Student: How does a binder grip a mostly helical surface where greasy side chains lie among charged ones? The target is an ABM domain-containing protein from Alphaproteobacteria, and the binder is a nanobody, both numbered sequentially.

Target: MIIVTGAFTAHPDTIGRLMEICVAHSRRSRMELGCIKHHVYANCEDPLKLFFYEEWTDEDALRAHFNVPESNAFVAEARSLAADGVGPTVFTGDRQ

Starting nanobody: QVQLVETGGGLVQAGGSLRLSCAASGNIFDGLILGWYRQAPGKQRELVAAILGGDFLKYADSVQGRFTISRDNAKNAVYLQMNSLTPEDTAVYFCNALMSPSPRSLRFKDYWGQGTQVTVSS

Predicted starting complex, target first:
């Protein structure tokens, strides 16, 4: 099982649009083969911070996700709307 | 490490055309995003055009129909043809390559050029 996290910090004037595309991205991503979980969360202490939590069955499913054009369209636009953010952080492990 | 170098910027009159080139020092064939962003003074960087995985193209609404992005994999190059330029297109233009992770790693590589100035006079 592969765990993926990601984060964006919006500008005050872009948070509305960034939330919209983040939600759409999660909804679309949950329909992909091998996606177990894909959700975006707002930081309750800082409403400009958005956090992704994802679970994928294996590395092949995640690599297929990276090649989805609509996912890459999301990334390309999100980078214009965010003041700060990094690509996904990937963890490998087994659920006990 | 991939280095990206933009060329083709400059001063042009409104209604004119420019062609930007982005030369990569390494293979960018597997780029997830091969694109152009721009930043005008005092504004946030914005997406102009991108080639996305699977050869999908995305354009900002403000440039649709006027700009064309393309690539040449043999030359490791990405191009932006800019037609019907207006003063609102004045900005520093940055080339970007977000690379697919290698087979041995899930780490992304995100490369940016230094930028090239485009100035459109009335």
């Amino acid at each position: 099982m592969i765990i993926v996290t990601g984060a964006f910090t919006a500008h005050p004037d872009t948070i509305g649009r960034l939330m919209e595309i983040c939600v759409a991205h999660s909804r679309r991503s949950r329909m992909e083969l091998g996606c177990i979980k894909h959700h975006v969360y707002a930081n309750c202490e800082d409403p400009l911070k958005l956090f992704f939590y994802e679970e994928w069955t294996d590395e092949d499913a995640l690599r297929a996700h990276f090649n989805v054009p609509e996912s890459n369209a999301f990334v390309a636009e999100a980078r214009s709307l965010a003041a700060d953010g990094v690509g996904p952080t990937v963890f490998t492990g087994d659920r006990q | 490490q991939v280095q990206l170098v933009e060329t083709g910027g400059g001063l042009v009159q409104a209604g004119g055309s420019l062609r930007l080139s982005c030369a990569a020092s390494g293979n960018i064939f597997d780029g997830l995003i091969l694109g152009w962003y721009r930043q005008a003074p005092g504004k946030q960087r914005e997406l102009v055009a991108a080639i996305l995985g699977g050869d999908f193209l995305k354009y900002a609404d403000s440039v649709q129909g006027r700009f064309t992005i393309s690539r040449d994999n043999a030359k490791n190059a990405v191009y932006l043809q800019m037609n019907s330029l207006t003063p609102e297109d004045t900005a520093v233009y940055f080339c970007n390559a977000l690379m697919s992770p290698s087979p041995r790693s899930l780490r992304f590589k995100d490369y940016w050029g230094q930028g090239t100035q485009v100035t459109v006079s009335s």

Tutor: It has to cover nonpolar patches while giving polar groups partners. Every structure and binding effect here is computed, not measured. Edits are always in the binder, and the residues they touch are the target's.

Student: Would Gly31Ala + Leu52Val + Leu98Arg bind better or worse than the start? Gly31 has no steady contact, Leu52 in CDR2 lies on Asn72 and Ala73, and Leu98 grazes Val75 and Arg79.

Tutor: Better, by prediction, so it becomes the best design so far. Val52 adds Pro69, and binder Tyr37 gains a hydrogen bond to Arg79. Ala31 stays clear, while Arg98 sits near the like-charged Arg79. Improved packing may outweigh that repulsion, but no edit is isolated.

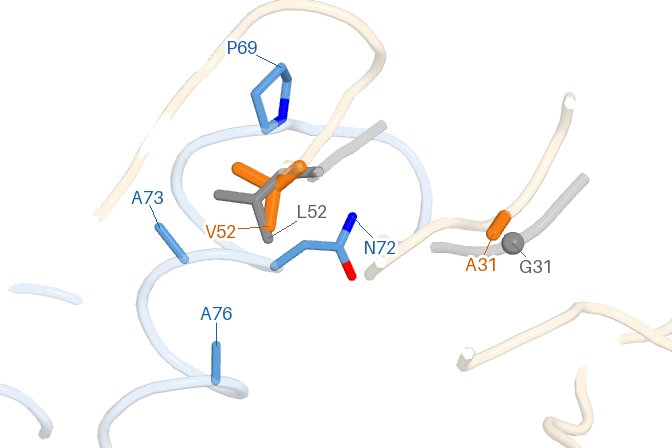
Leu52Val and Gly31Ala by target Pro69, Asn72, Ala73 and Ala76, with old side chains gray, new ones orange and target residues blue. Dashes in these pictures mark polar contacts in a single prediction; a bond that most other predictions lack is treated as absent in the text.

Student: Building on that, is Gly53Thr + Ser105Arg a gain or a loss? Gly53 only brushes Pro69, and Ser105 brushes Arg63.

Tutor: A predicted gain, and both edits carry forward. Thr53 rests on Asn67 and hydrogen-bonds to Asn72, while Arg105 hardly engages. A small hydroxyl side chain plausibly suits those amides.

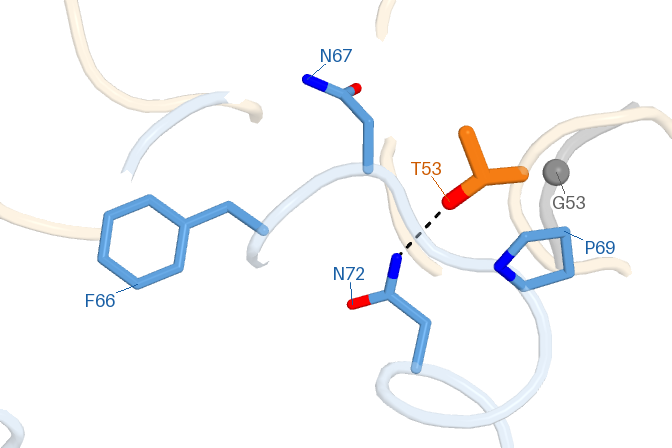
Gly53Thr by target Phe66, Asn67, Pro69 and Asn72.

Student: Does Ile33Ala + Leu106Pro impair binding? Ile33 in CDR1 covers Asn72, Val75 and Ala76; Leu106 in CDR3 covers Glu59, Arg63 and Val90.

Tutor: Yes, severely in the prediction, with no reliable placement on the target. Both edits remove nonpolar bulk, and proline may also distort the loop.

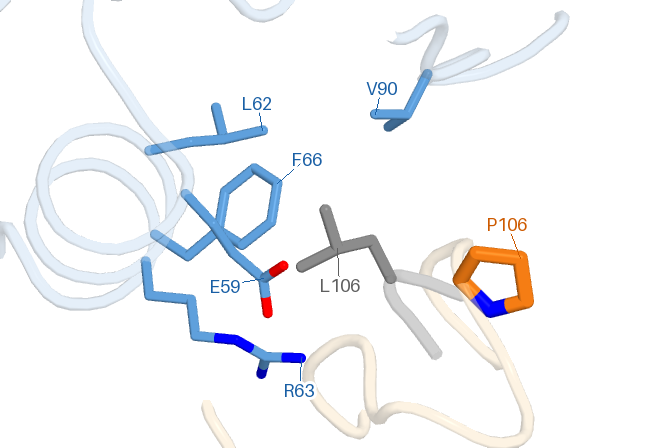
Leu106Pro overlaid on the earlier pose, by target Glu59, Leu62, Arg63, Phe66 and Val90.

Student: Back on the best design so far, does Leu32Asn + Ile33Leu + Pro103Asp weaken or strengthen association? Leu32 skims Phe66, Asn67 and Asn72, Ile33 covers its helical patch, and Pro103 makes a backbone hydrogen bond with Arg63.

Tutor: It is predicted to weaken it. Asn32 bonds to Phe66's backbone and Asp103 keeps the Arg63 bond, but Leu33 holds only Ala76. Isoleucine's branching may fit better.

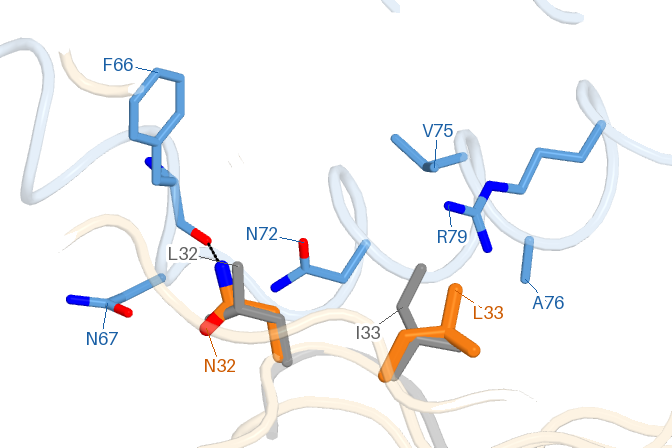
Ile33Leu and Leu32Asn by target Phe66, Asn72, Val75 and Ala76.

Student: Is Pro103Glu + Arg105Tyr + Leu106Gln an improvement or a liability? The old residues all meet Arg63, and Leu106 also meets Glu59 and Val90.

Tutor: A computed liability. Tyr105 bonds to Glu59 and reaches Val90 and Thr92, but Glu103 and Gln106 find no steady partner. The new contacts apparently cannot replace the old.

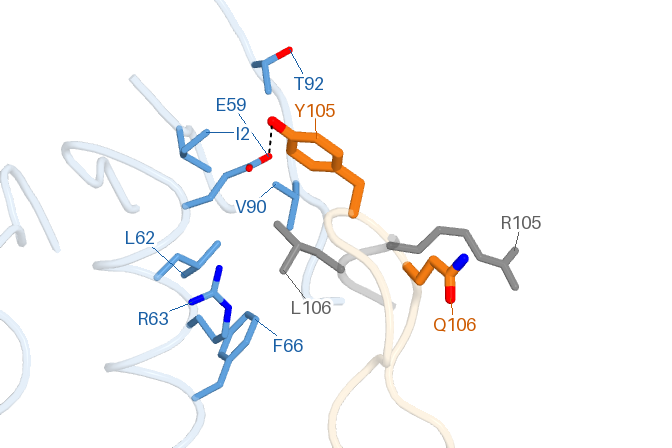
Arg105Tyr and Leu106Gln by target Glu59, Arg63, Val90 and Thr92.

Student: Does Ile33Leu + Asn96Asp lose or gain affinity? Ile33 spans Asn72, Val75 and Ala76, and Asn96 hydrogen-bonds to Arg79.

Tutor: It loses predicted affinity. Asp96 forms a salt bridge with Arg79, but Leu33 again misses Asn72. That packing may matter, or the cost of shedding aspartate's water may cancel the bridge.

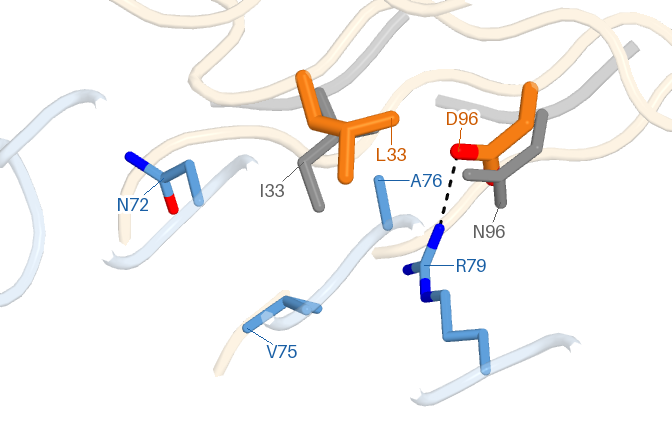
Ile33Leu and Asn96Asp by target Asn72, Val75, Ala76 and Arg79.

Student: Would Thr53Tyr + Lys58Met + Phe108Leu be better or worse? Thr53 meets Asn67 and Asn72, Lys58 touches Ala73 and salt-bridges Glu77, and Phe108 lies against Phe66 and Pro88.

Tutor: Far worse, as modelled, and the pose is uncertain. Crowding at 53, a missing charge or a missing ring could each contribute.

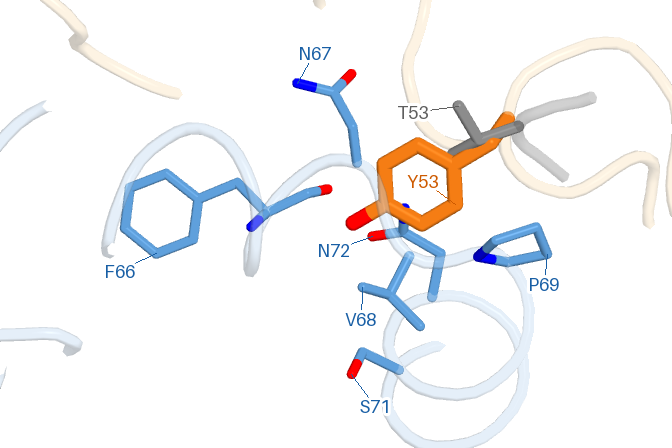
Thr53Tyr overlaid on the earlier pose, by target Asn67, Pro69 and Asn72.

Student: Is Leu32Asn + Phe108Leu a gain or a loss? Leu32 makes only glancing contacts, while Phe108 spans Phe66 and Pro88.

Tutor: A large predicted loss. Asn32 bonds to Phe66's backbone, but Leu108 misses Pro88, and binder residues 102 and 103 release Arg63. The ring may help seat CDR3, though Asn32 could share the blame.

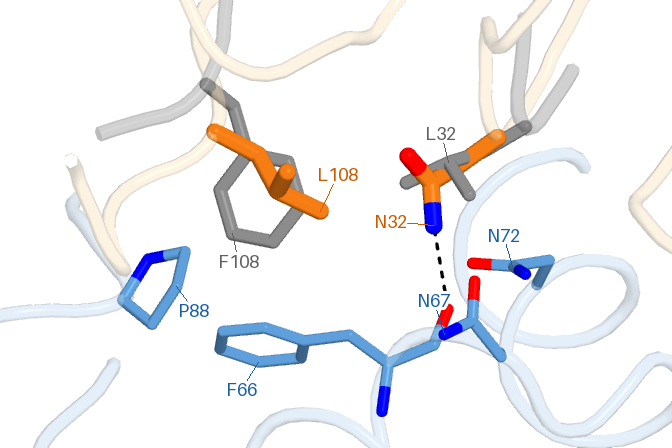
Leu32Asn and Phe108Leu by target Phe66, Asn67, Asn72 and Pro88.

Student: Does Phe56Leu + Leu106Phe + Asp110Tyr impair binding? Phe56 rests on Pro69, Leu106 on Glu59, Arg63 and Val90, and Asp110 salt-bridges Arg79.

Tutor: Yes, the prediction worsens. Leu56 keeps Pro69, and Phe106 adds Leu62 and Phe66. However, Tyr110 merely leans on Arg79, which also loses its bond to binder Asn96. Extra packing may not repay those polar losses.

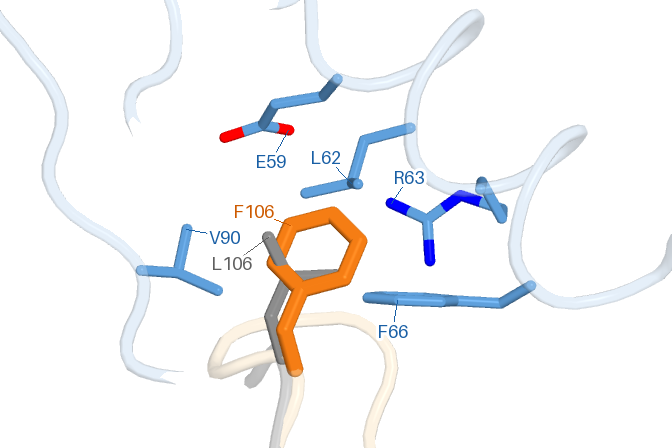
Leu106Phe by target Glu59, Leu62, Arg63, Phe66 and Val90.

Student: Does Phe56Gly + Pro101Asn weaken or strengthen association? Phe56 covers Pro69, and Pro101 covers Phe66.

Tutor: It weakens greatly in the model, which finds no trustworthy pose. Uncovering both nonpolar spots without replacement is a plausible cause.

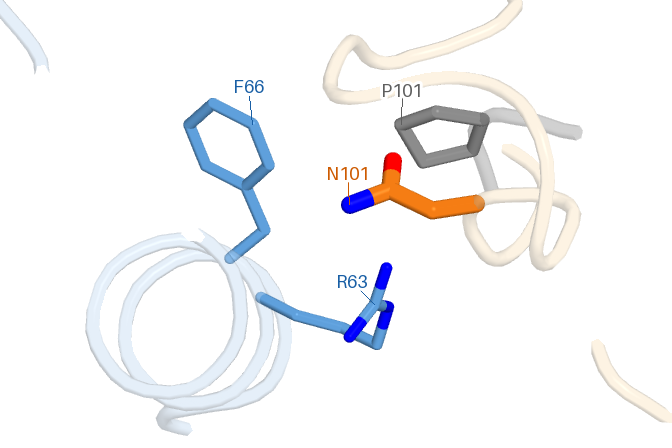
Pro101Asn by target Arg63 and Phe66.

Student: Is Pro101Leu + Leu106Gln an improvement or a liability? Pro101 touches Phe66; Leu106 touches Glu59, Arg63 and Val90.

Tutor: A major predicted liability, again without a dependable pose. Glutamine may be too polar at 106, though the effect of Leu101 cannot be separated.

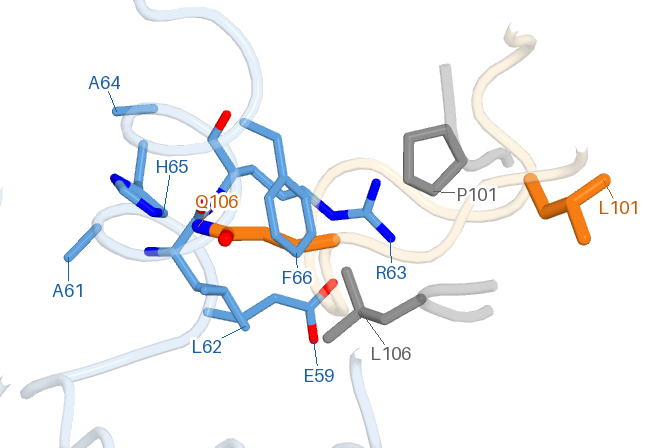
Leu106Gln and Pro101Leu overlaid on the earlier pose, by target Glu59, Leu62, Arg63 and Phe66.

Student: Does Leu32Ile + Ala50Ser + Arg104His lose or gain affinity? Leu32 skims Phe66, Asn67 and Asn72, Ala50 skims Ala76, and Arg104 skims Arg63.

Tutor: It loses much predicted affinity. Ile32 meets Asn72, Ser50 changes little, and His104 has no stable partner. Binder Lys58 loses its Glu77 bridge, but the edited contacts hardly explain such a drop.

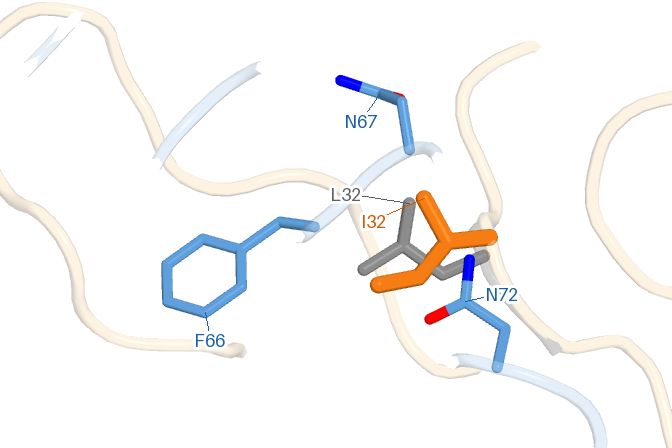
Leu32Ile by target Phe66, Asn67 and Asn72.

Student: Would Thr53Met + Phe56Trp be better or worse? Thr53 bonds to Asn72 beside Asn67, and Phe56 sits on Pro69.

Tutor: Far worse by computation, with no convincing placement. Both side chains grow, possibly crowding CDR2, and the hydroxyl disappears.

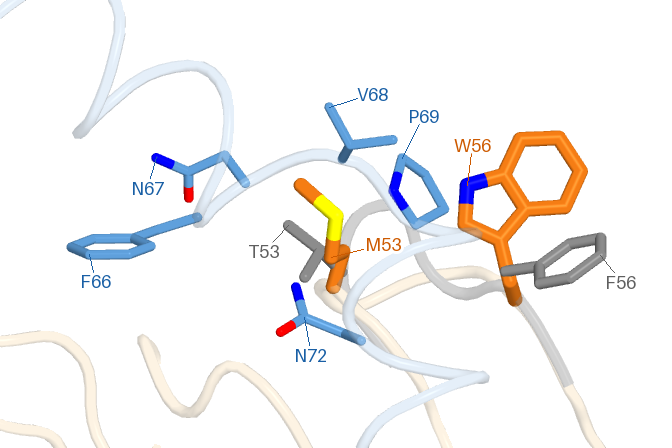
Thr53Met and Phe56Trp overlaid on the earlier pose, by target Asn67, Pro69 and Asn72.

Student: Is Thr53Trp + Ser102Gly + Pro103Ala a gain or a loss? Thr53 engages both asparagines, and the other two make backbone bonds with Arg63.

Tutor: A large modelled loss. Trp53 keeps Asn67 but drops the Asn72 bond; Ala103 holds Arg63, while Gly102 lets go. Lost hydrogen bonds and a looser loop may both count.

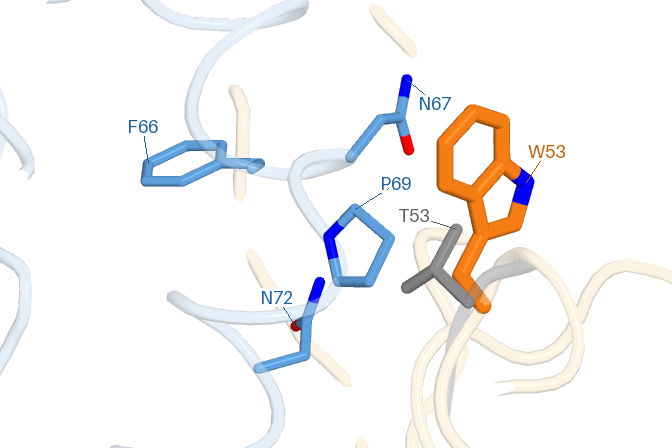
Thr53Trp by target Phe66, Asn67, Pro69 and Asn72.

Student: Does Thr53Ile + Lys58Arg + Asn96Ser impair binding? The old residues pair with Asn72, Glu77 and Arg79, respectively.

Tutor: Yes, heavily, the model predicts. Ser96 still bonds to Arg79, but Ile53 meets Asn67 and Pro69 without bonding to Asn72, and Arg58 misses Glu77. Keeping similar shape or charge seems insufficient.

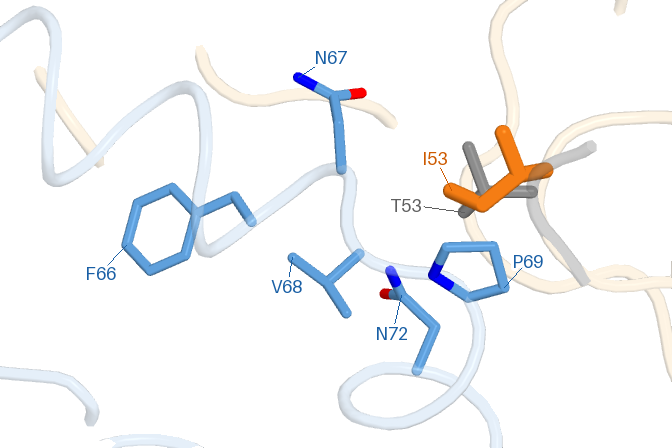
Thr53Ile by target Asn67, Pro69 and Asn72.

Student: Does Leu32Asn + Leu106Phe + Phe108Tyr weaken or strengthen association? Leu32 grazes the Phe66 region, Leu106 meets Glu59, Arg63 and Val90, and Phe108 meets Phe66 and Pro88.

Tutor: Predicted association weakens sharply. Asn32 bonds to Phe66's backbone and touches Asn72. Phe106 adds Leu62 and Phe66 but leaves Arg63, and Tyr108 keeps only Pro88. The two rings may compete for space.

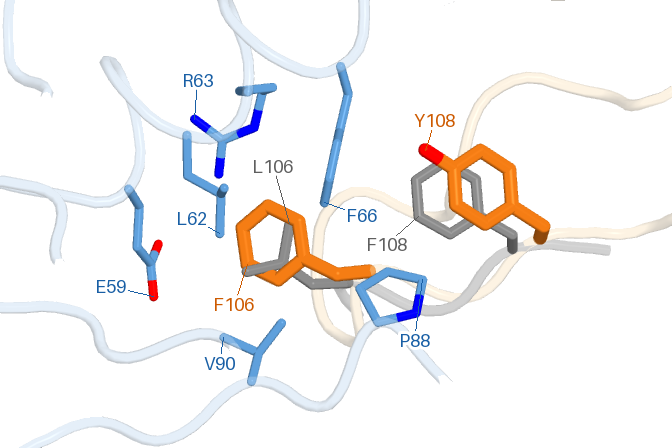
Leu106Phe and Phe108Tyr by target Leu62, Phe66, Pro88 and Val90.

Student: Is Ser100Phe + Pro101Asp an improvement or a liability? Ser100 has no steady contact, and Pro101 rests on Phe66.

Tutor: A predicted improvement, giving a new best design so far. Phe100 covers Phe66 and Asn67, while Asp101 has no lasting partner. Binder Arg104 salt-bridges Glu59 and makes a backbone bond with Arg63, as 102 and 103 lose theirs. The ring probably takes over proline's role, though the edits come together.

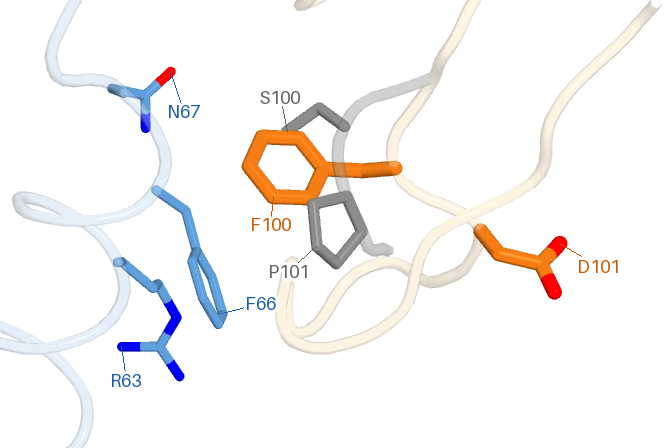
Ser100Phe and Pro101Asp by target Arg63, Phe66 and Asn67.

Student: From there, does Phe56Leu + Asn96Lys + Phe100Ile lose or gain affinity? Phe56 covers Pro69 and Ala73, Asn96 bonds to Arg79, and Phe100 covers Phe66 and Asn67.

Tutor: Expected affinity falls steeply, and no firm pose emerges. Two rings vanish, and lysine may repel Arg79, although binder Arg98 is tolerated nearby.

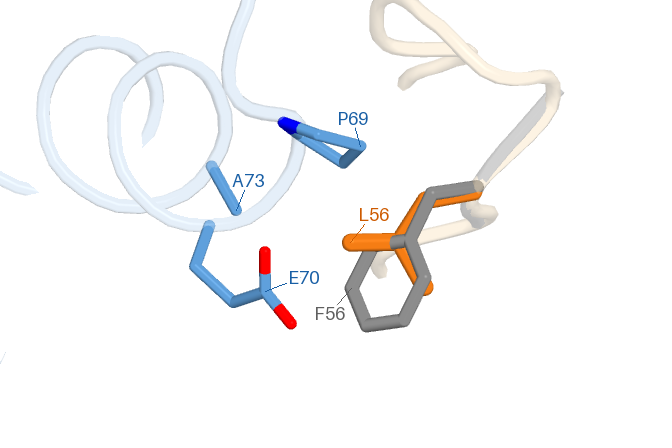
Phe56Leu overlaid on the earlier pose, by target Pro69, Glu70 and Ala73.

Student: Would Phe56Lys + Arg98Pro be better or worse? Phe56 lies on Pro69 and Ala73; Arg98 touches Val75 near Arg79.

Tutor: Far worse, by prediction. Lys56 keeps Pro69 and bridges to Glu70, and Pro98 touches Arg79, but the Ala73 and Val75 contacts go, as does binder Tyr37's bond to Arg79. More agreeable charges apparently cannot offset the disturbed fit.

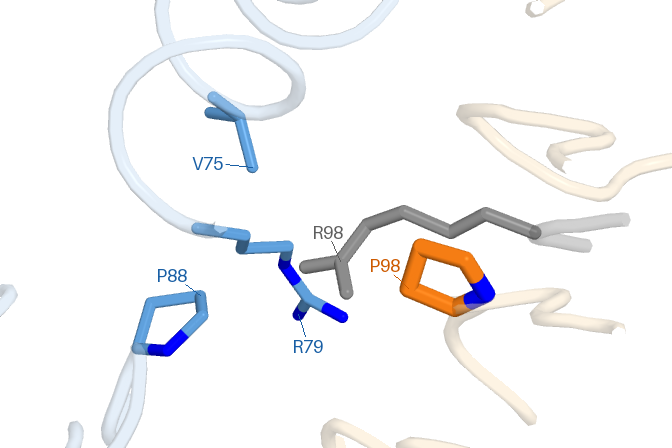
Arg98Pro by target Val75, Arg79 and Pro88.

Student: Which design is best overall?

Tutor: The one carrying Gly31Ala + Leu52Val + Gly53Thr + Leu98Arg + Ser100Phe + Pro101Asp + Ser105Arg. It is predicted to bind far better than the start, with a confidently modelled interface.

Final nanobody: QVQLVETGGGLVQAGGSLRLSCAASGNIFDALILGWYRQAPGKQRELVAAIVTGDFLKYADSVQGRFTISRDNAKNAVYLQMNSLTPEDTAVYFCNARMFDSPRRLRFKDYWGQGTQVTVSS

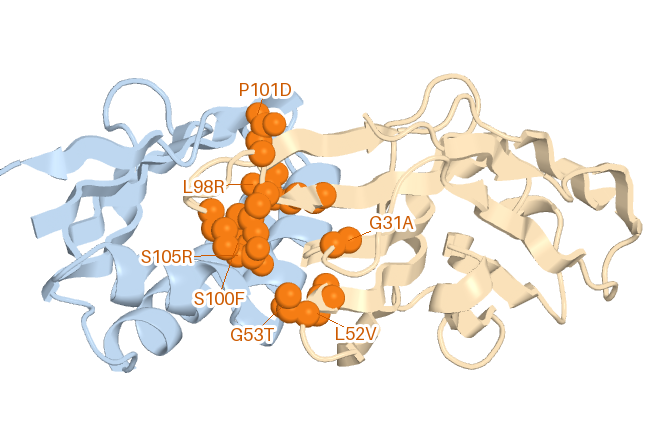
The whole final complex, with the target pale blue, the binder pale orange and side chains that differ from the start as orange spheres.

Student: What does this target want from a binder?

Tutor: The predictions favor nonpolar cover along the target's Pro69 to Ala76 stretch from binder Ile33, Val52 and Phe56. They favor phenylalanines at 100 and 108 against Phe66, and leucine at 106 by Glu59 and Leu62. Around that packing they favor polar partners: Thr53 for Asn72, Lys58 for Glu77, Arg104 for Glu59, and Tyr37, Asn96 and Asp110 for Arg79.

They disfavor designs with larger residues at 53, replacements for Ile33, Phe56 or Phe108, or glutamine or proline at 106, and a new salt bridge is no guarantee of a gain. Since edits always come in groups, each single-position preference remains an inference.